The binder covered a largely helical surface on the Gnk2-homologous domain of cysteine-rich receptor-like protein kinase 42 from Arabidopsis thaliana. On this face, nonpolar side chains lay among polar and charged ones, and the 78-residue minibinder set two helices against them. All structures and binding effects described here came from modelling and should be read as predictions, not measurements.

Target sequence: TVSGLFCGGRSKSSADPNYIPTFVEDMHSLSLKLTTRRFATESLNSTTSIYALIQCHDDLSPSDCQLCYAIARTRIPRCLPSSSARIFLDGCFLRYETYEF

Starting binder sequence: DYERFYDGKVREFERFIRRIRRRKRRNASLGGRAARRFERRVFREIQEKTHEFDKEVGKLLLEHQEYLKSKKGKKNNQ

Predicted starting complex, target first:
Amino acid sequence: TVSGLFCGGRSKSSADPNYIPTFVEDMHSLSLKLTTRRFATESLNSTTSIYALIQCHDDLSPSDCQLCYAIARTRIPRCLPSSSARIFLDGCFLRYETYEF
Amino acid sequence: DYERFYDGKVREFERFIRRIRRRKRRNASLGGRAARRFERRVFREIQEKTHEFDKEVGKLLLEHQEYLKSKKGKKNNQ
């Protein structure tokens, strides 16, 4: 069950860097990292950086953690083009920012 | 139009999620080797579907952002 989706402030300008490709790559990388762990971060160095974090509840099976991440991952893009977002689900937490945290 | 396409992709993914949940319920009584095999299969299917979604949504987002940028940024071509 979705507990909440929170978008950062609006930061869109005509000069904004194109962080969408980095966002997509970060989300894919987190999915791969979750194959062996319940907590992962990612920060691919590119023209624009997106720092992302996923944390699954310790009680979830690996597939349940992946499922929770998938749900979070499909919903968090509603915040784009916002430069920050957090989504809280019953089983996991997903966050991205354009700054290291 | 962008929002409509995005919502459609999300609904499609949610149907996939519901199918996975039903399969997990039907297989909840498995044990041992069968349970581990089922878990690996489901894990792989979720990962593949999520990757597919990421690629499709990424393309939509980039196209929409470029469209908005071209309408705002420059003097008219004609």

The first candidate, L61V, shortened a binder leucine that rested against target I20. Predicted binding was essentially unchanged. Valine still reached I20, which probably made it an adequate substitute, and the start remained the best design so far.

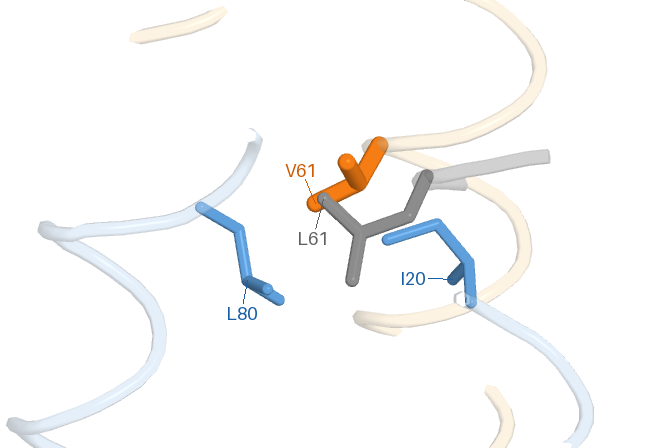
L61V beside target I20 and L80, with the old side chain gray, the new one orange and target residues blue. Each close-up shows one of several predicted models, with close polar atoms joined by dashes; the text goes by what most predictions agree on, which may be fewer bonds.

The next candidate combined R21Y, I46W and D54E. Binder R21 had grazed target L67 and I71, I46 had contacted target Q66 and L67, and D54 had touched target V24 while forming a salt bridge with R73. Predicted binding was far weaker, and the binder could not be placed reliably. Crowding by tryptophan was plausible, but no mutation was isolated.

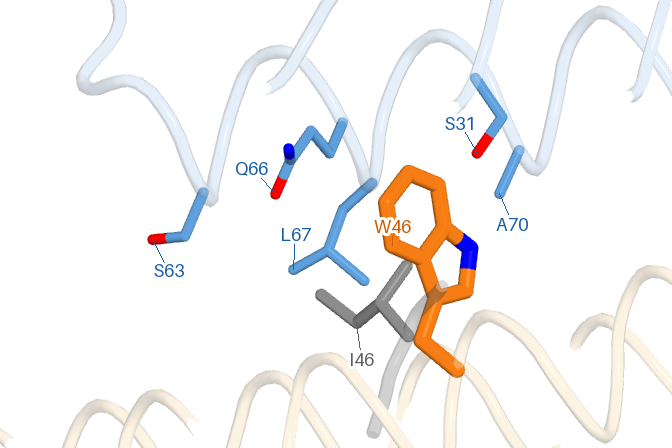
I46W among target S31, S63, Q66, L67 and A70.

D7Y, K24Y and H51S altered polar contacts: D7 had paired with target R78, K24 had bonded to target S63 and D64, and H51 had leaned on target H28. This candidate greatly underperformed the start in silico. No dependable binding arrangement emerged, perhaps partly because neutral tyrosines could not replace the salt bridges.

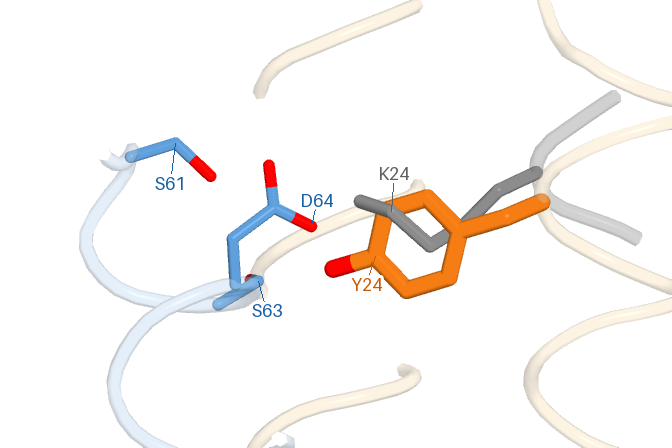
K24Y near target S61, S63 and D64.

L61F put an aromatic ring in place of the leucine touching target I20. The model rated it level with the start. Phenylalanine spread across target P17, I20, L80 and P81, so there appeared to be room for it, although the broader contact brought no advantage.

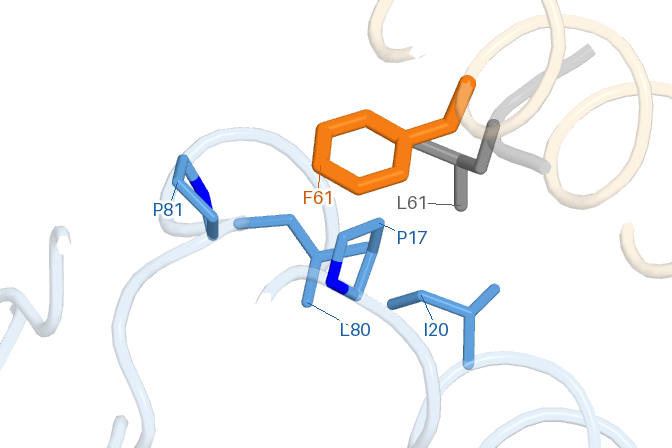
L61F with target P17, I20, L80 and P81.

I17M, R21M and F43H came together. Binder I17 had met target L67 and I71, which R21 only brushed, while F43 had lain against target T35, P62 and Q66. The combination was predicted to impair binding. Both methionines contacted only L67, and histidine lost P62, suggesting poorer nonpolar packing without singling out one mutation.

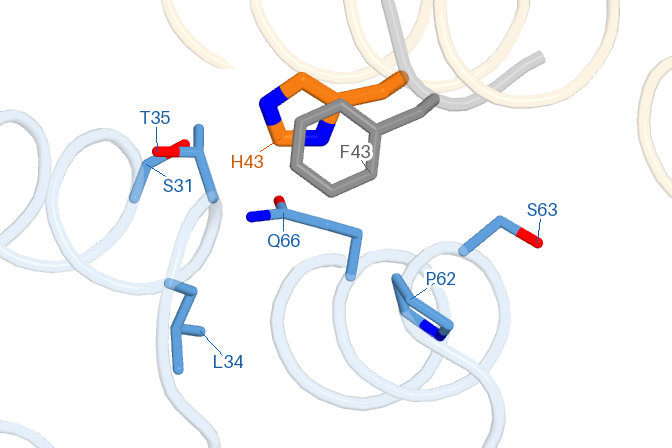
F43H among target S31, L34, T35, P62, S63 and Q66.

H51N replaced the histidine lying against target H28 and left predicted binding much as it was. Asparagine formed a hydrogen bond to H28, which may have compensated for the lost ring contact.

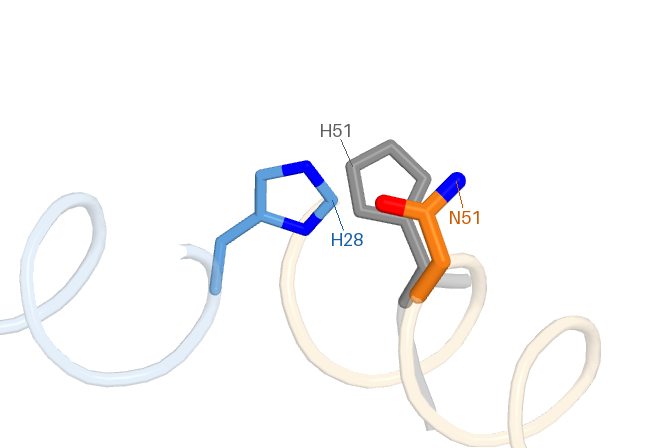
H51N beside target H28.

F53N removed a ring that rested on target T74. By the model, this candidate was about as likely to bind as the start. Asparagine hydrogen-bonded to T74, consistent with threonine's capacity for both polar and nonpolar interactions.

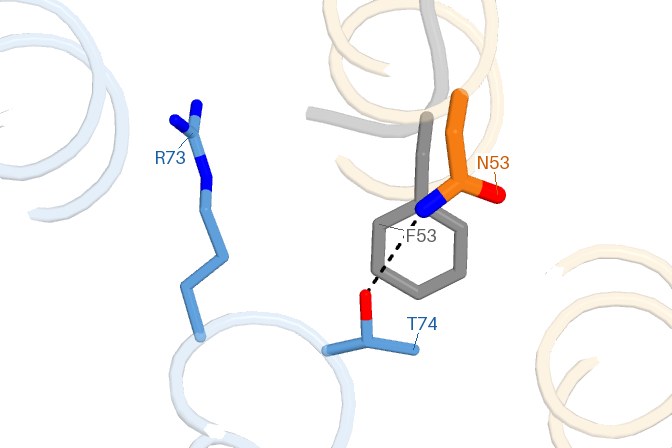
F53N near target R73 and T74.

Y6K exchanged a tyrosine that hydrogen-bonded to the backbone of target T74 and contacted P77 and R78. Predicted binding was weaker. Lysine merely skimmed R78, and the likely costs were the lost backbone bond and a positive charge placed near arginine.

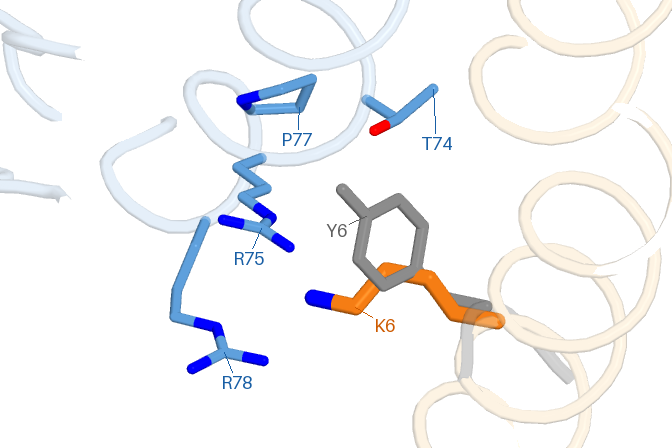
Y6K with target T74, R75, P77 and R78.

E14D, I20V and F53L trimmed binder residues that had respectively formed a salt bridge with target R75, touched L67 and rested on T74. The candidate matched the start in silico. Aspartate kept the bridge and leucine kept T74, while valine only grazed L67, so these conservative changes seemed to preserve enough of the interface.

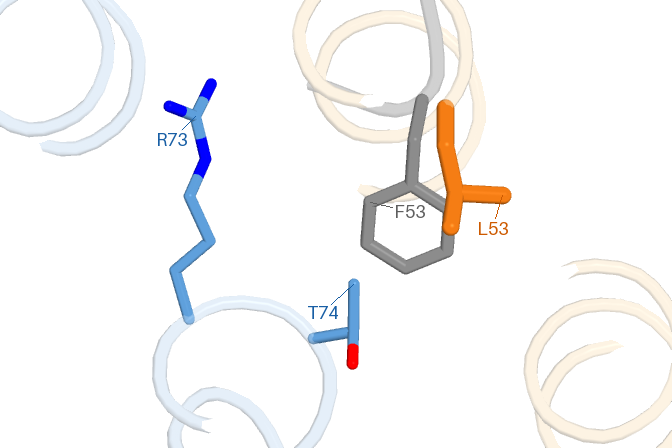
F53L beside target R73 and T74.

I46P introduced proline into the binder's second helix, where isoleucine had met target Q66 and L67. The model judged binding less likely. Proline retained L67, but it lacks a backbone amide hydrogen and probably disturbed the helix. The start was still the best design so far.

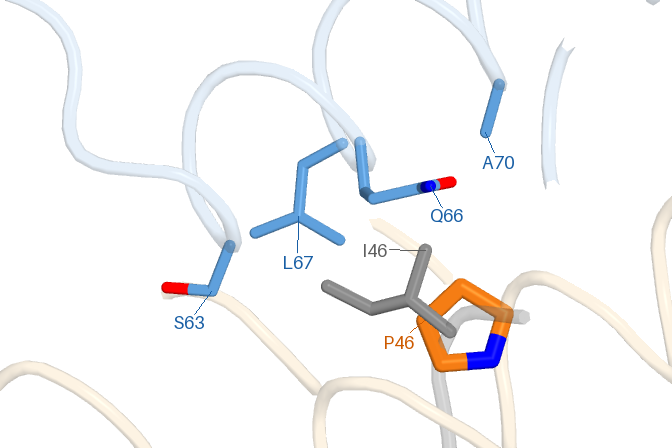
I46P near target S63, Q66, L67 and A70.

Another candidate joined I46V, D54L and Q65L. Binder I46 had contacted target Q66 and L67, D54 had touched target V24 and paired with R73, and Q65 had skimmed target P17, N18 and I20. Predicted binding was far stronger, and all three mutations were carried forward in the new best design so far.

Binder V46 kept target L67, L54 settled against target V24, M27 and R73, and L65 met target P17 and P81. Elsewhere, binder Q47 gained hydrogen bonds to target S31 and Q66, as did binder H51 to target E25, while binder Y6 and I17 lost some packing. Better coverage of nonpolar surface may have outweighed the lost salt bridge, although the individual contributions were not separated.

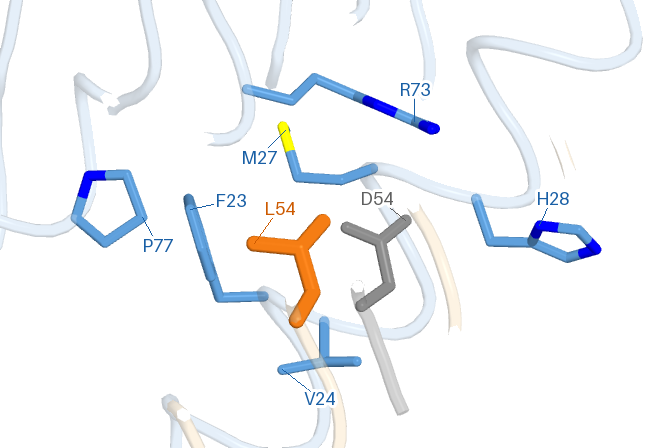
D54L among target F23, V24, M27, H28, R73 and P77.

On this background, F53Y added a hydroxyl to the ring touching target T74. It underperformed in silico. Tyrosine kept that contact, but binder Q47 and H51 lost their hydrogen bonds to target Q66 and E25. Since asparagine had been tolerated here earlier, polarity alone seemed an unlikely cause, and the local contacts offered no clear explanation.

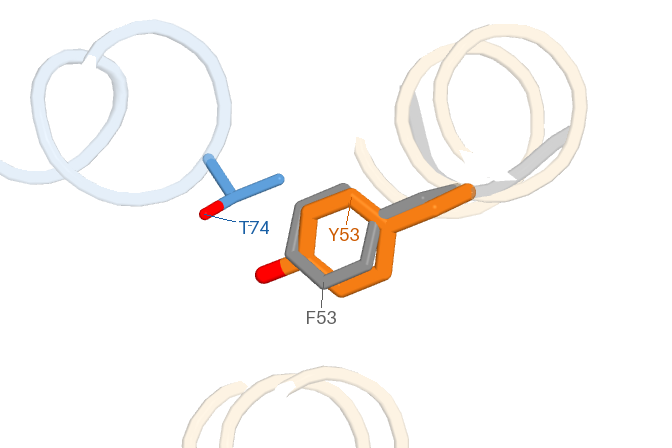
F53Y beside target T74.

E14A removed the binder carboxylate paired with target R75. Predicted binding held steady. Alanine made no lasting contact, implying that this salt bridge was dispensable.

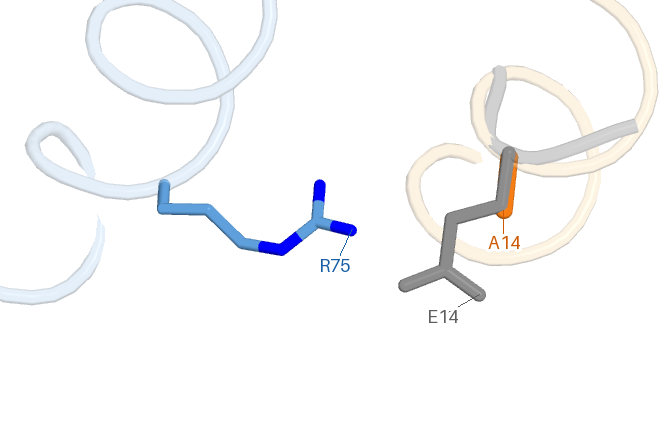
E14A near target R75.

K69R changed a binder lysine that had no persistent partner on the target. The effect in silico was negligible, presumably because arginine kept the charge and likewise stayed unengaged.

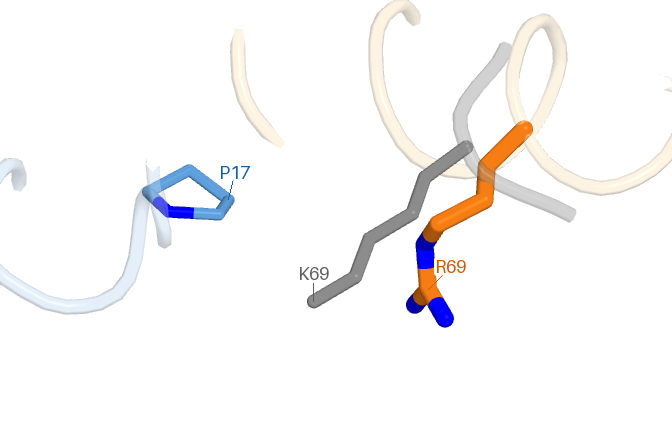
K69R with target P17.

F43I substituted a branched aliphatic side chain for the ring then touching target T35 and Q66. It was predicted to improve binding and was retained in the best design so far. Isoleucine contacted target P62, S63 and Q66, and nearby binder E39 gained packing against P62 and S63 and a hydrogen bond to the S63 backbone. The smaller side chain may have let the helix sit closer there, offsetting hydrogen bonds lost by binder Q47 and H51.

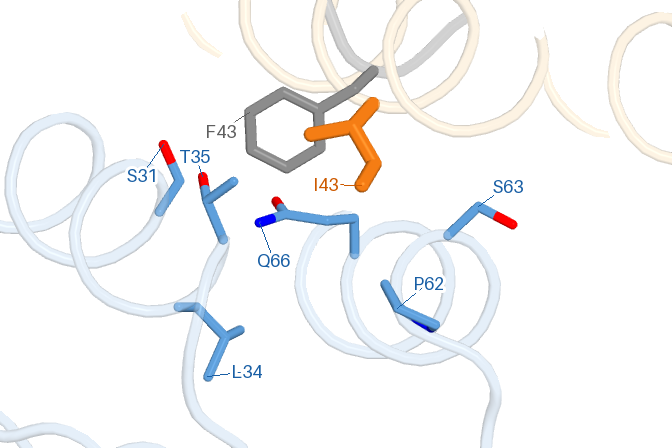
F43I among target S31, L34, T35, P62, S63 and Q66.

R21G removed a binder side chain that only brushed target I71. The model found binding neither more nor less likely. Glycine had no stable contact, and the arginine had apparently contributed little.

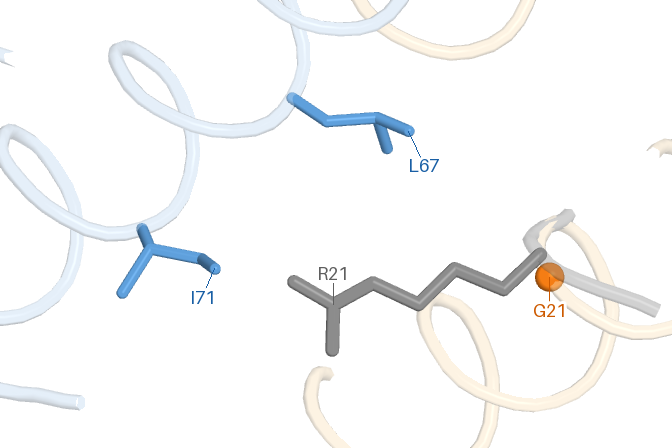
R21G near target L67 and I71.

Y6Q, Q47D and H51R were then combined. Binder Y6 had engaged the target's T74 backbone and R78, Q47 had hydrogen-bonded to the target's S31 backbone and T35 while touching Q66, and H51 had met target H28. Predicted binding was much weaker. Glutamine only grazed target P77 and R78, aspartate bonded to S31 and paired with R73, and arginine kept H28. Losing tyrosine was a plausible contributor, given Y6K, but the other mutations could have shared the cost.

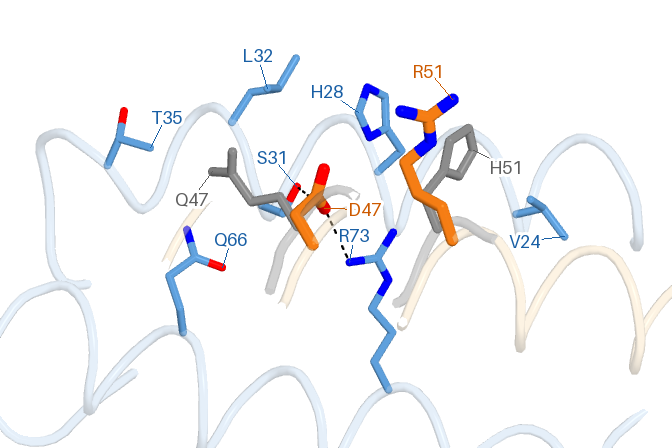
Q47D and H51R with target V24, H28, S31, L32, T35, Q66 and R73.

Y6D, E39N and F53S replaced the tyrosine at target T74 and R78, the glutamate at target P62 and S63, and the phenylalanine at target T74. The candidate underperformed the best design so far by a wide margin in silico. Aspartate and serine made no sustained contact, and asparagine scarcely reached S63, suggesting that the shorter side chains had loosened separate parts of the interface at once.

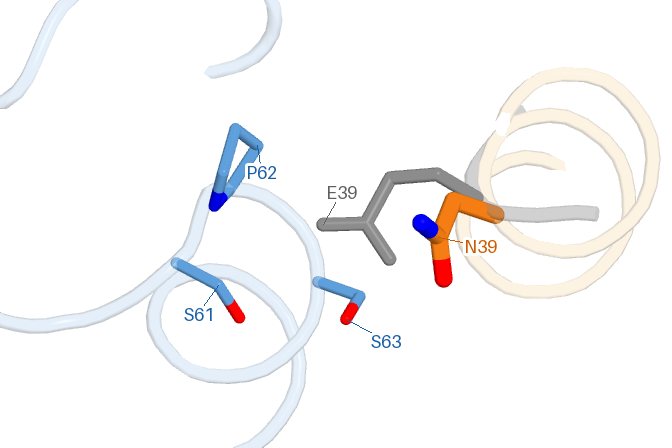
E39N beside target S61, P62 and S63.

The best design overall carried F43I, I46V, D54L and Q65L. Its interface was modelled with confidence, and its predicted binding was far stronger than that of the start.

Final binder sequence: DYERFYDGKVREFERFIRRIRRRKRRNASLGGRAARRFERRVIREVQEKTHEFLKEVGKLLLEHLEYLKSKKGKKNNQ

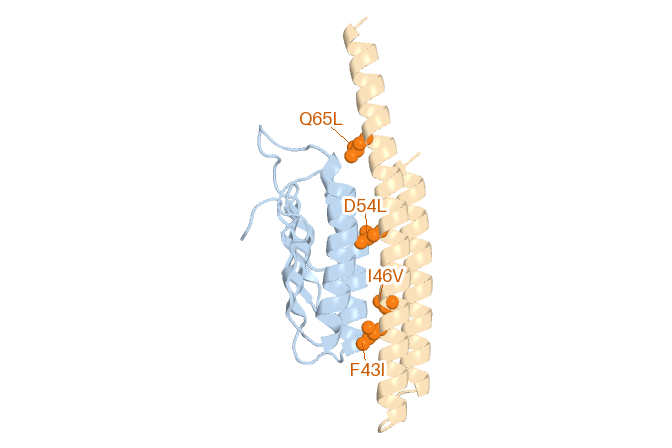
The final complex, with the target pale blue, the binder pale orange and side chains differing from the start as orange spheres.

Taken together, the predictions favored aliphatic side chains along the binder's second helix: isoleucine at 43 against target P62, S63 and Q66 and, as a set, valine at 46 against L67, leucine at 54 against V24, M27 and R73, and leucine at 65 against P17 and P81. They also favored keeping binder Y6 bonded to the target's T74 backbone. Binder D7, K24, E39 and Q47 supplied salt bridges or hydrogen bonds that seemed worth preserving, although each was changed only in combinations. Binder positions 14, 21, 51, 61 and 69 each accepted a substitution, and extra contact at 61 added no predicted benefit. The model disfavored lysine at 6, proline at 46 and tyrosine at 53, along with combinations that put histidine at 43 or tryptophan at 46, or that stripped several polar contacts together.